# Nanobody replacements at a helical surface of FliS

Target, the flagellar secretion chaperone FliS from Spirochaetales: MAYGANPYGGYNTYREVGVKTASQGKLVVMLYEGAVLNLEKAIALIDPMGKIQASNIEAYGNYIQKVMDIISELQISLDMEKGGEIAKNLMSLYVYFNKTLLEATMDHKKDKLDFVHNMLSQLHESWIQASNSTANSSTQMPNSSPSFSIQG

Starting binder, a nanobody (VHH): EVQLVESGGGVVQPGGSLRLSCAASGFTGDIVLMYWYRQAAGIERELIASITSLGLTNYVDSVKGRFTISRDNSENTMYLQMNSLRAEDTGLYYCTALEGYIGPDGRPEVEDYWGQGTLVTVSS

Folding the sequences together gives this model.
């Protein structure tokens, strides 16, 4: 049910920007935008010594939880049947991201969060490029014909 | 079963170059992420570079612009090209791979595997 092209237009961030007719590709891009933004907010609360002020602990945890929730939505939206190797690789990366984010709620290691942030940002850009390439197509982004650039 | 074998370590002068290799074998699931960790004496391991099966790369600031991670799809081998080496790059370099699989409850799972490390010494 959550697989395939179903838009997640009910997400609060999506409604707040007022997008009424987002394509399925635009919905995925918006989810990535939300994930990247919330992760940046969490990272900003970690000082150069790797410490988070007591007054910011709750906000930090909430930002991380929002990222994990968004990633879970991306997991649900994956079309494992039609997505082939790309979908399998994305699923494993999403599992890795959520495992890493959960660990970061305890150890506050900025380097791990920076790596997740960079990977999410690169994937976000990839989805933007794929969405632009198929803007007038009914084909969904998870089913875009991948190159073999992920060999390996 | 799963083996990660690092090679390419050695002794080099500051400003020199080394190319590390990590050959992966014996896995049954997909290797979706491979990484290099570095451990200097008396310091905790640090993640320095990673590459996904999708070609996404990551570097810590201290190596950005000097190190390049790459992967040979046909040989399941990851490389770390290290240029402009500095004394602080001295350490034991570990290869790590993340395998994705379906767990016994039908849920997707991941697991890390570690190599034994290869020593890099930059003598100044």
């Amino acid at each position: 049910m959550a697989y395939g092209a179903n838009p997640y237009g009910g997400y609060n961030t999506y409604r707040e920007v007022g997008v009424k007719t987002a394509s399925q590709g635009k919905l995925v891009v918006m989810l990535y935008e939300g994930a990247v933004l919330n992760l940046e907010k969490a990272i900003a609360l970690i000082d150069p010594m790797g410490k988070i002020q007591a007054s910011n602990i709750e906000a930090y945890g909430n930002y991380i939880q929002k990222v994990m929730d968004i990633i879970s939505e991306l997991q649900i939206s994956l079309d494992m049947e039609k997505g082939g190797e790309i979908a399998k690789n994305l699923m494993s990366l999403y599992v890795y991201f959520n495992k890493t984010l959960l660990e970061a709620t305890m150890d506050h290691k900025k380097d791990k969060l920076d790596f997740v942030h960079n990977m999410l940002s690169q994937l976000h850009e990839s989805w933007i490029q794929a969405s632009n390439s198929t803007a007038n197509s009914s084909t969904q982004m998870p089913n875009s014909s991948p190159s073999f650039s992920i060999q390996g | 079963e799963v083996q990660l074998v690092e090679s390419g370590g050695g002794v080099v002068q500051p400003g020199g170059s080394l190319r590390l290799s990590c050959a992966a074998s014996g896995f049954t699931g997909d290797i979706v992420l491979m990484y290099w960790y570095r451990q200097a004496a008396g310091i905790e391991r640090e993640l320095i570079a990673s590459i996904t099966s999708l070609g996404l790369t990551n570097y810590v600031d201290s190596v950005k612009g000097r190190f390049t991670i790459s992967r040979d799809n046909s040989e399941n081998t990851m490389y770390l090209q290290m240029n402009s080496l500095r004394a602080e790059d001295t350490g034991l370099y570990y290869c790590t791979a993340l395998e994705g699989y379906i767990g016994p409850d039908g849920r997707p799972e991941v697991e890390d595997y570690w190599g034994q490390g290869t020593l890099v010494t930059v003598s100044s």

The site is a mostly helical surface of FliS running from E85 to L123. It mixes hydrophobic and aromatic residues, such as L93, Y96 and F115, with polar and charged ones, such as K88, N89 and N118. The nanobody meets it with its three binding loops (CDR1, CDR2 and CDR3) and part of its framework. Residues are numbered sequentially along each chain, not by an antibody scheme.

All structures and binding outcomes here are computed predictions, and none comes from an experiment.

## N58P

What happens when N58P puts a proline in the binder's CDR2?

Prediction: Predicted binding is far weaker than for the starting design. Binder N58 rests against target F115 and N118, hydrogen bonding to N118 and to the backbone of F115. With proline, no reliable bound arrangement emerges. Proline cannot donate hydrogen bonds and restricts the backbone, so it may distort this end of the loop.

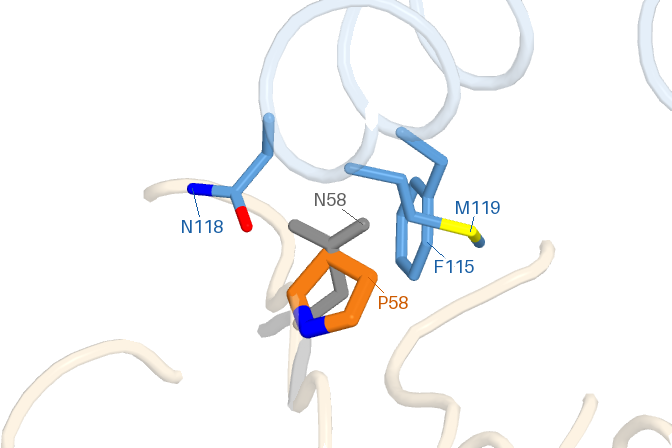
N58P beside target F115, N118 and M119, with the old side chain in gray, the new one in orange and target residues in blue. In every panel, a dashed line is a polar contact in that particular model; the discussion ignores those that don't recur across predictions.

## D30R

How does the design respond to D30R, a charge reversal in CDR1?

Prediction: Predicted affinity increases, and this candidate becomes the running best. Binder D30 sits near target E85, another negative charge. Arginine forms a salt bridge with E85, hydrogen bonds to target N89 and lies against target K88, despite their shared positive charge.

Elsewhere, binder Y35 gains a hydrogen bond to target Y96, and binder T52 reaches target M119. Target F115 gains contact with binder L33 while losing S50 and V60. The benefit may come from the charge pairing, this wider adjustment, or both.

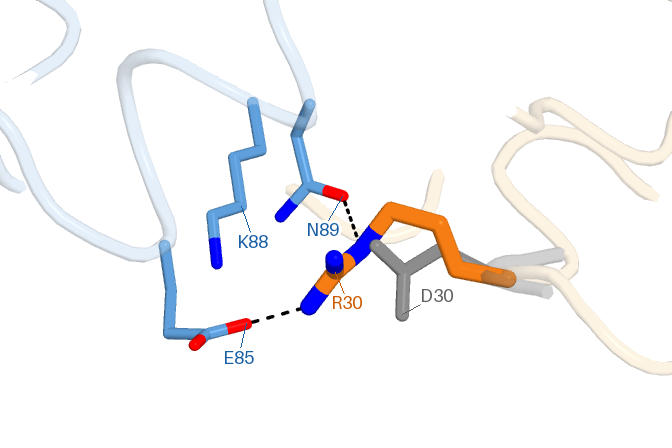
D30R with target E85, K88 and N89.

## V110Q

What does V110Q, which brings a polar amide into CDR3, do to binding?

Prediction: This candidate is a poorer predicted binder than the running best. Binder V110 nestles against target S92, V95 and Y96. Glutamine still touches the last two and hydrogen bonds to the S92 backbone. Binder V32 trades target N89 for L93, binder P108 leaves target M91, and the salt bridge from binder E44 to target K109 breaks. The new hydrogen bond probably does not repay the cost of placing an amide against a largely nonpolar patch.

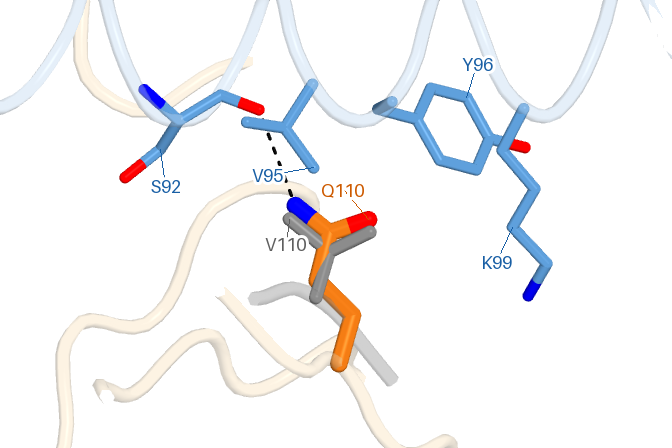
V110Q with target S92, V95, Y96 and K99.

## L98V

Does shortening a hydrophobic CDR3 side chain through L98V matter?

Prediction: Predicted binding is stronger, so L98V joins D30R in the running best. Leucine and valine both contact target Y96, and binder L54 now also reaches target L93. The smaller residue may let the nanobody settle differently, though the contacts at position 98 do not explain the gain.

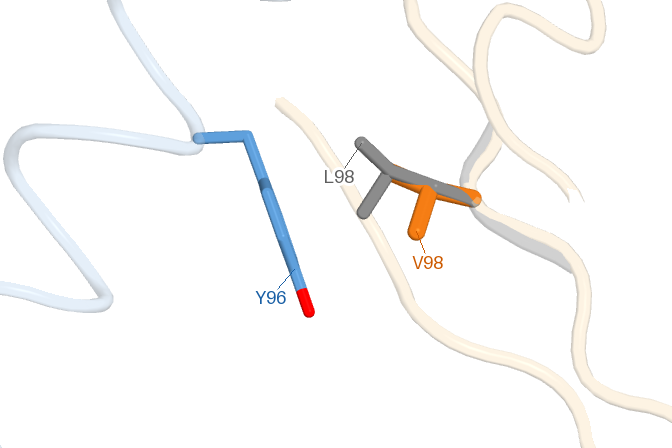
L98V with target Y96.

## N58S

How does N58S, a smaller polar residue in CDR2, compare?

Prediction: Predicted affinity is about the same, and the replacement is not kept. In the running best, binder N58 touches target N118 and hydrogen bonds to it. Serine only grazes target N118 and M119, which suggests that the asparagine's hydrogen bond contributes little overall.

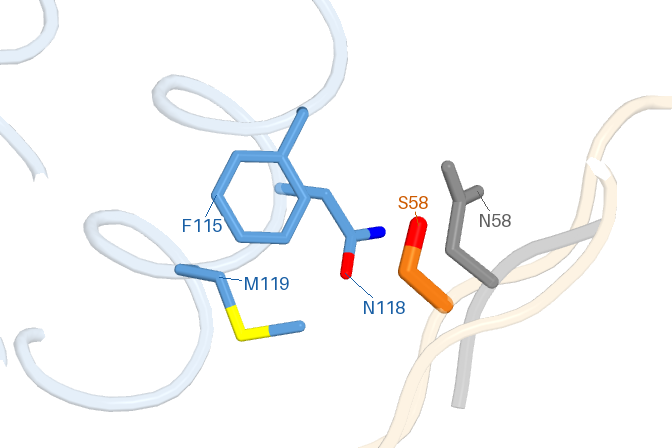
N58S with target F115, N118 and M119.

## L54Y

What follows when L54Y introduces an aromatic ring into CDR2?

Prediction: Predicted affinity decreases sharply. Binder L54 fits against target N89, L90 and L93, whereas tyrosine keeps only N89 of these and reaches target L123. The nanobody shifts, separating binder L56 from target M119 and breaking the hydrogen bond between binder N58 and target N118. The ring is probably too bulky for the space that leucine occupies.

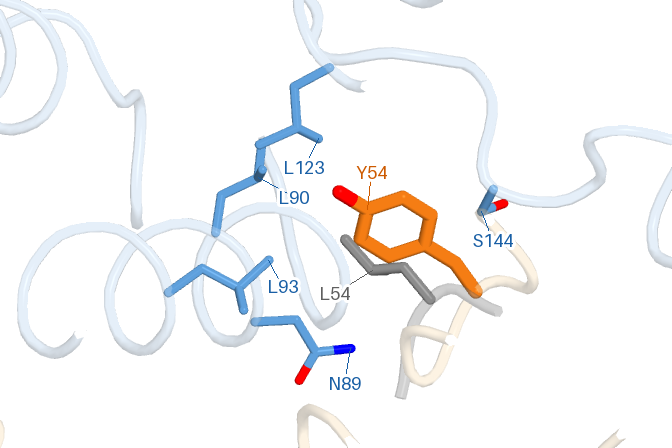
L54Y with target N89, L90, L93, L123 and S144.

## L33V

What is the effect of trimming a CDR1 leucine with L33V?

Prediction: The result is a far poorer predicted binder. Binder L33 touches two target aromatics, Y96 and F115. Valine loses both and meets target L93 instead, while binder L54 loses its own contact with L93. Leucine's extra length appears necessary to span the two aromatic residues, so being hydrophobic is not enough here.

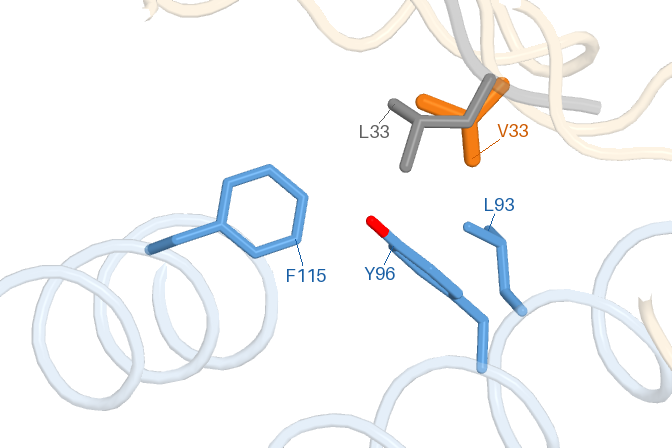
L33V with target L93, Y96 and F115.

## V110N

How does a short amide fare in CDR3 with V110N?

Prediction: Predicted binding is weaker, and valine stays. Like valine, asparagine contacts target V95 and Y96, and it adds hydrogen bonds to the target backbone at S92 and Y96. Binder N58 meanwhile loses its hydrogen bond to target N118. Both amides tried at position 110 add hydrogen bonds yet fall behind, suggesting that this patch prefers a nonpolar partner, which sheds water more cheaply.

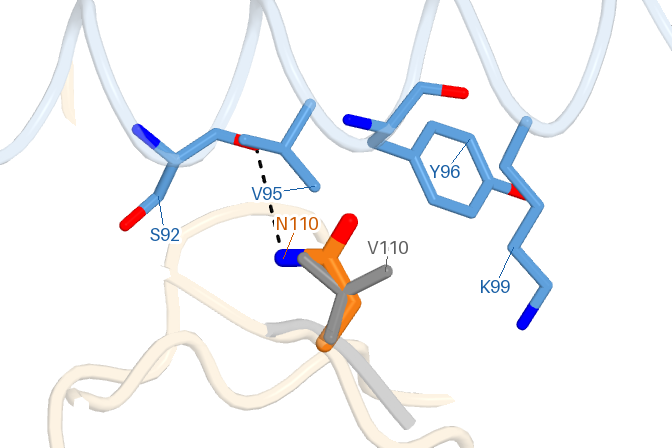
V110N with target S92, V95, Y96 and K99.

## V32Y

What comes of enlarging a CDR1 side chain with V32Y?

Prediction: There is a large decrease in predicted affinity. Binder V32 lies against target N89 and S92, close to the helix surface. The tyrosine candidate cannot be placed on FliS with confidence, so its contacts are unknown. A plausible reading is that the ring lacks room.

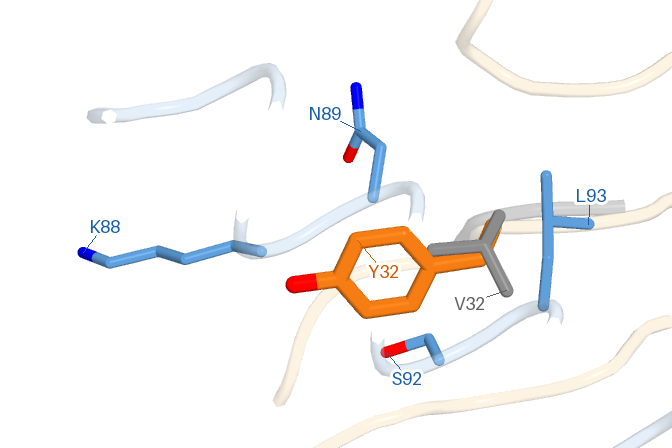
V32Y with target K88, N89, S92 and L93.

## N58R

How does N58R, a long, positively charged side chain in CDR2, affect the design?

Prediction: Predicted affinity decreases relative to the running best. Arginine gives up the asparagine's hydrogen bond to target N118 and stretches across target D114, F115 and N118, without forming a salt bridge to D114. The broader contact may be outweighed by the cost of confining a flexible side chain whose charge has no partner.

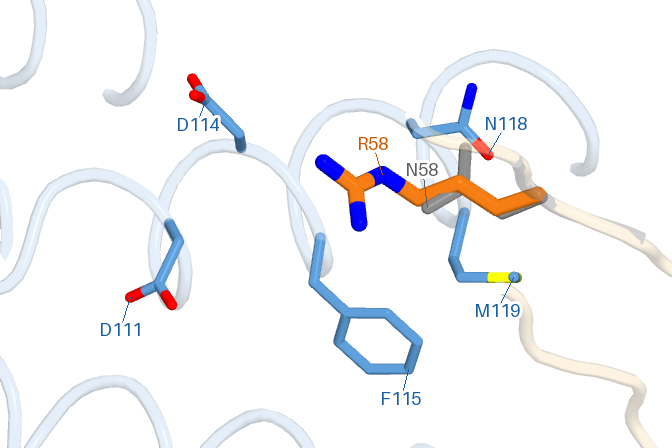
N58R with target D111, D114, F115, N118 and M119.

## V32P

What if V32P places proline, similar in size to valine, in CDR1?

Prediction: Binding is predicted to be much weaker. Valine's fit against target N89 and S92 gives way to a complex too uncertain to interpret. Since bulk changes little, proline's constraint on the loop backbone is a likelier cause than crowding.

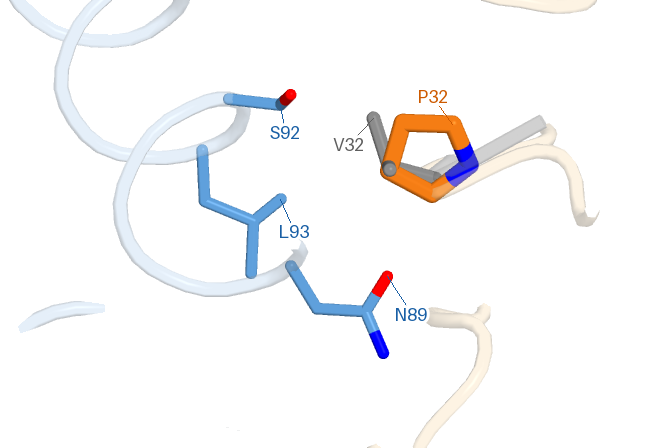
V32P, overlaid on the earlier design's pose, with target N89, S92 and L93.

## S53L

What does S53L do by exchanging a small polar CDR2 residue for a hydrophobic one?

Prediction: It makes a much poorer predicted binder. Binder S53 hydrogen bonds to target N89, and leucine can touch that residue but cannot replace the bond. The nanobody moves, and binder R30 also loses its hydrogen bond to N89. The missing hydroxyl and the added bulk may both contribute.

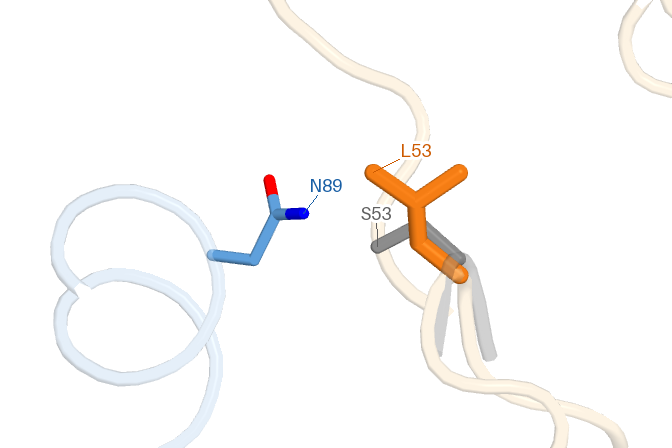
S53L with target N89.

## N58Y

Where does N58Y, an aromatic replacement in CDR2, leave the design?

Prediction: This candidate is a better predicted binder, and N58Y is carried forward with D30R+L98V. Tyrosine exchanges the hydrogen bond to target N118 for contact across target D114, F115 and N118. Arginine reaches the same residues with the opposite outcome, so reach alone is no explanation. A flat, uncharged ring probably suits the surface around F115 better than a flexible, charged chain.

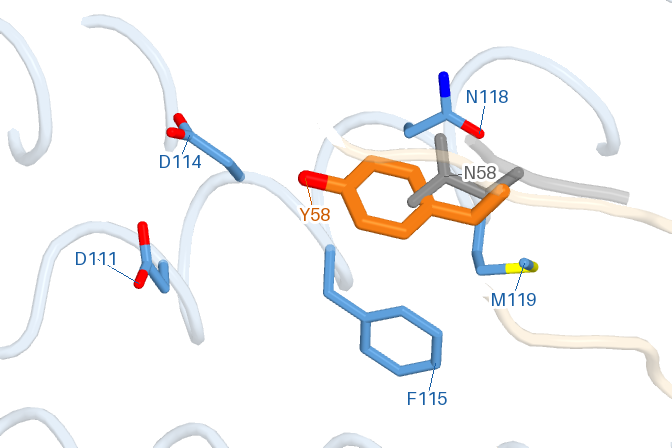
N58Y with target D111, D114, F115, N118 and M119.

## R30D

What happens when R30D restores the original aspartate in CDR1?

Prediction: Predicted binding is essentially unchanged, and arginine is retained. In the running best, binder R30 leans on target K88 and N89 but no longer forms a salt bridge with target E85. Aspartate pairs with K88 while sitting near the like charge of E85, effects that may offset each other. The earlier advantage of arginine seems to depend on the rest of the design.

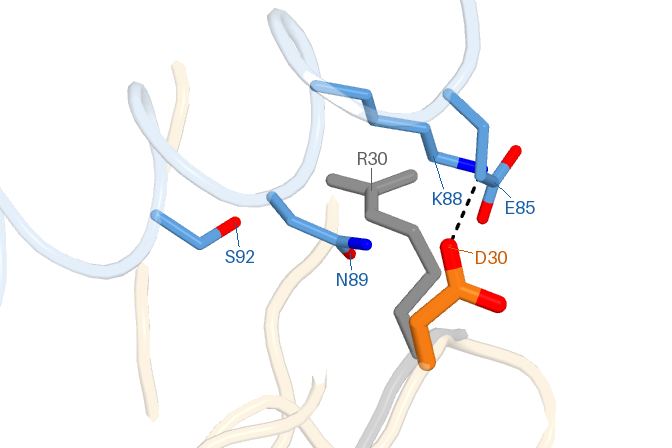
R30D with target E85, K88, N89 and S92.

## V98I

Does adding one carbon to a CDR3 side chain with V98I make a difference?

Prediction: Predicted affinity holds roughly steady, so valine remains. Both residues contact target Y96. Unlike leucine, both also branch right next to the backbone, a shape that may suit this position.

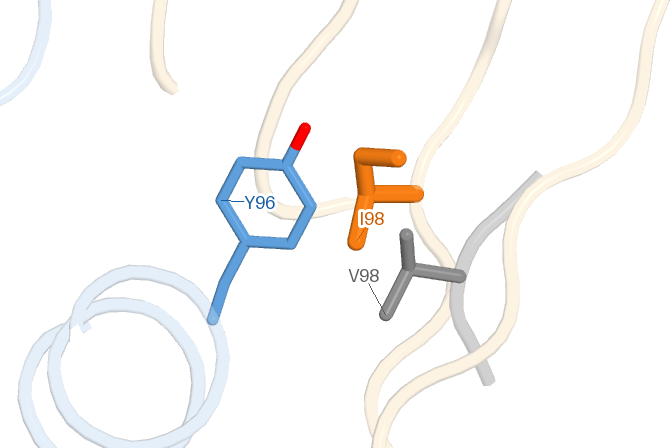
V98I with target Y96.

## The resulting design

The overall best is D30R+L98V+N58Y, a far better predicted binder than the starting design, with a confidently modelled interface.

Final sequence: EVQLVESGGGVVQPGGSLRLSCAASGFTGRIVLMYWYRQAAGIERELIASITSLGLTYYVDSVKGRFTISRDNSENTMYLQMNSLRAEDTGLYYCTAVEGYIGPDGRPEVEDYWGQGTLVTVSS

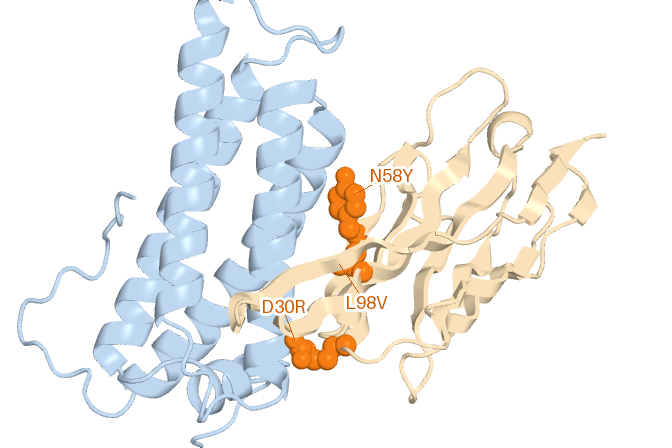
The whole final complex, with FliS in pale blue, the nanobody in pale orange and the side chains that differ from the start as orange spheres.

## What does FliS want from a binder?

The predictions favor closely fitted hydrophobic side chains at the center of the site. Binder L33 spans target Y96 and F115, binder L54 fits against target L90 and L93, and binder V110 covers target V95 and Y96. Valine or isoleucine suits binder position 98, beside target Y96, and tyrosine does best of the residues tried at binder position 58, beside target F115.

Near target N89, they favor small binder residues: valine at 32 and a hydrogen-bonding serine at 53. Binder position 30, near the opposite charges of target E85 and K88, accepts arginine or aspartate in the final design. The modelled interface also has salt bridges from binder E44 and D112 to target K109 and K99, respectively, though no candidate tests them directly.

The predictions argue against proline at binder positions 32 and 58, tyrosine at 32 and 54, leucine at 53, valine at 33, arginine at 58 and amides at 110. On this surface, they reward a matching size and shape more consistently than an extra hydrogen bond.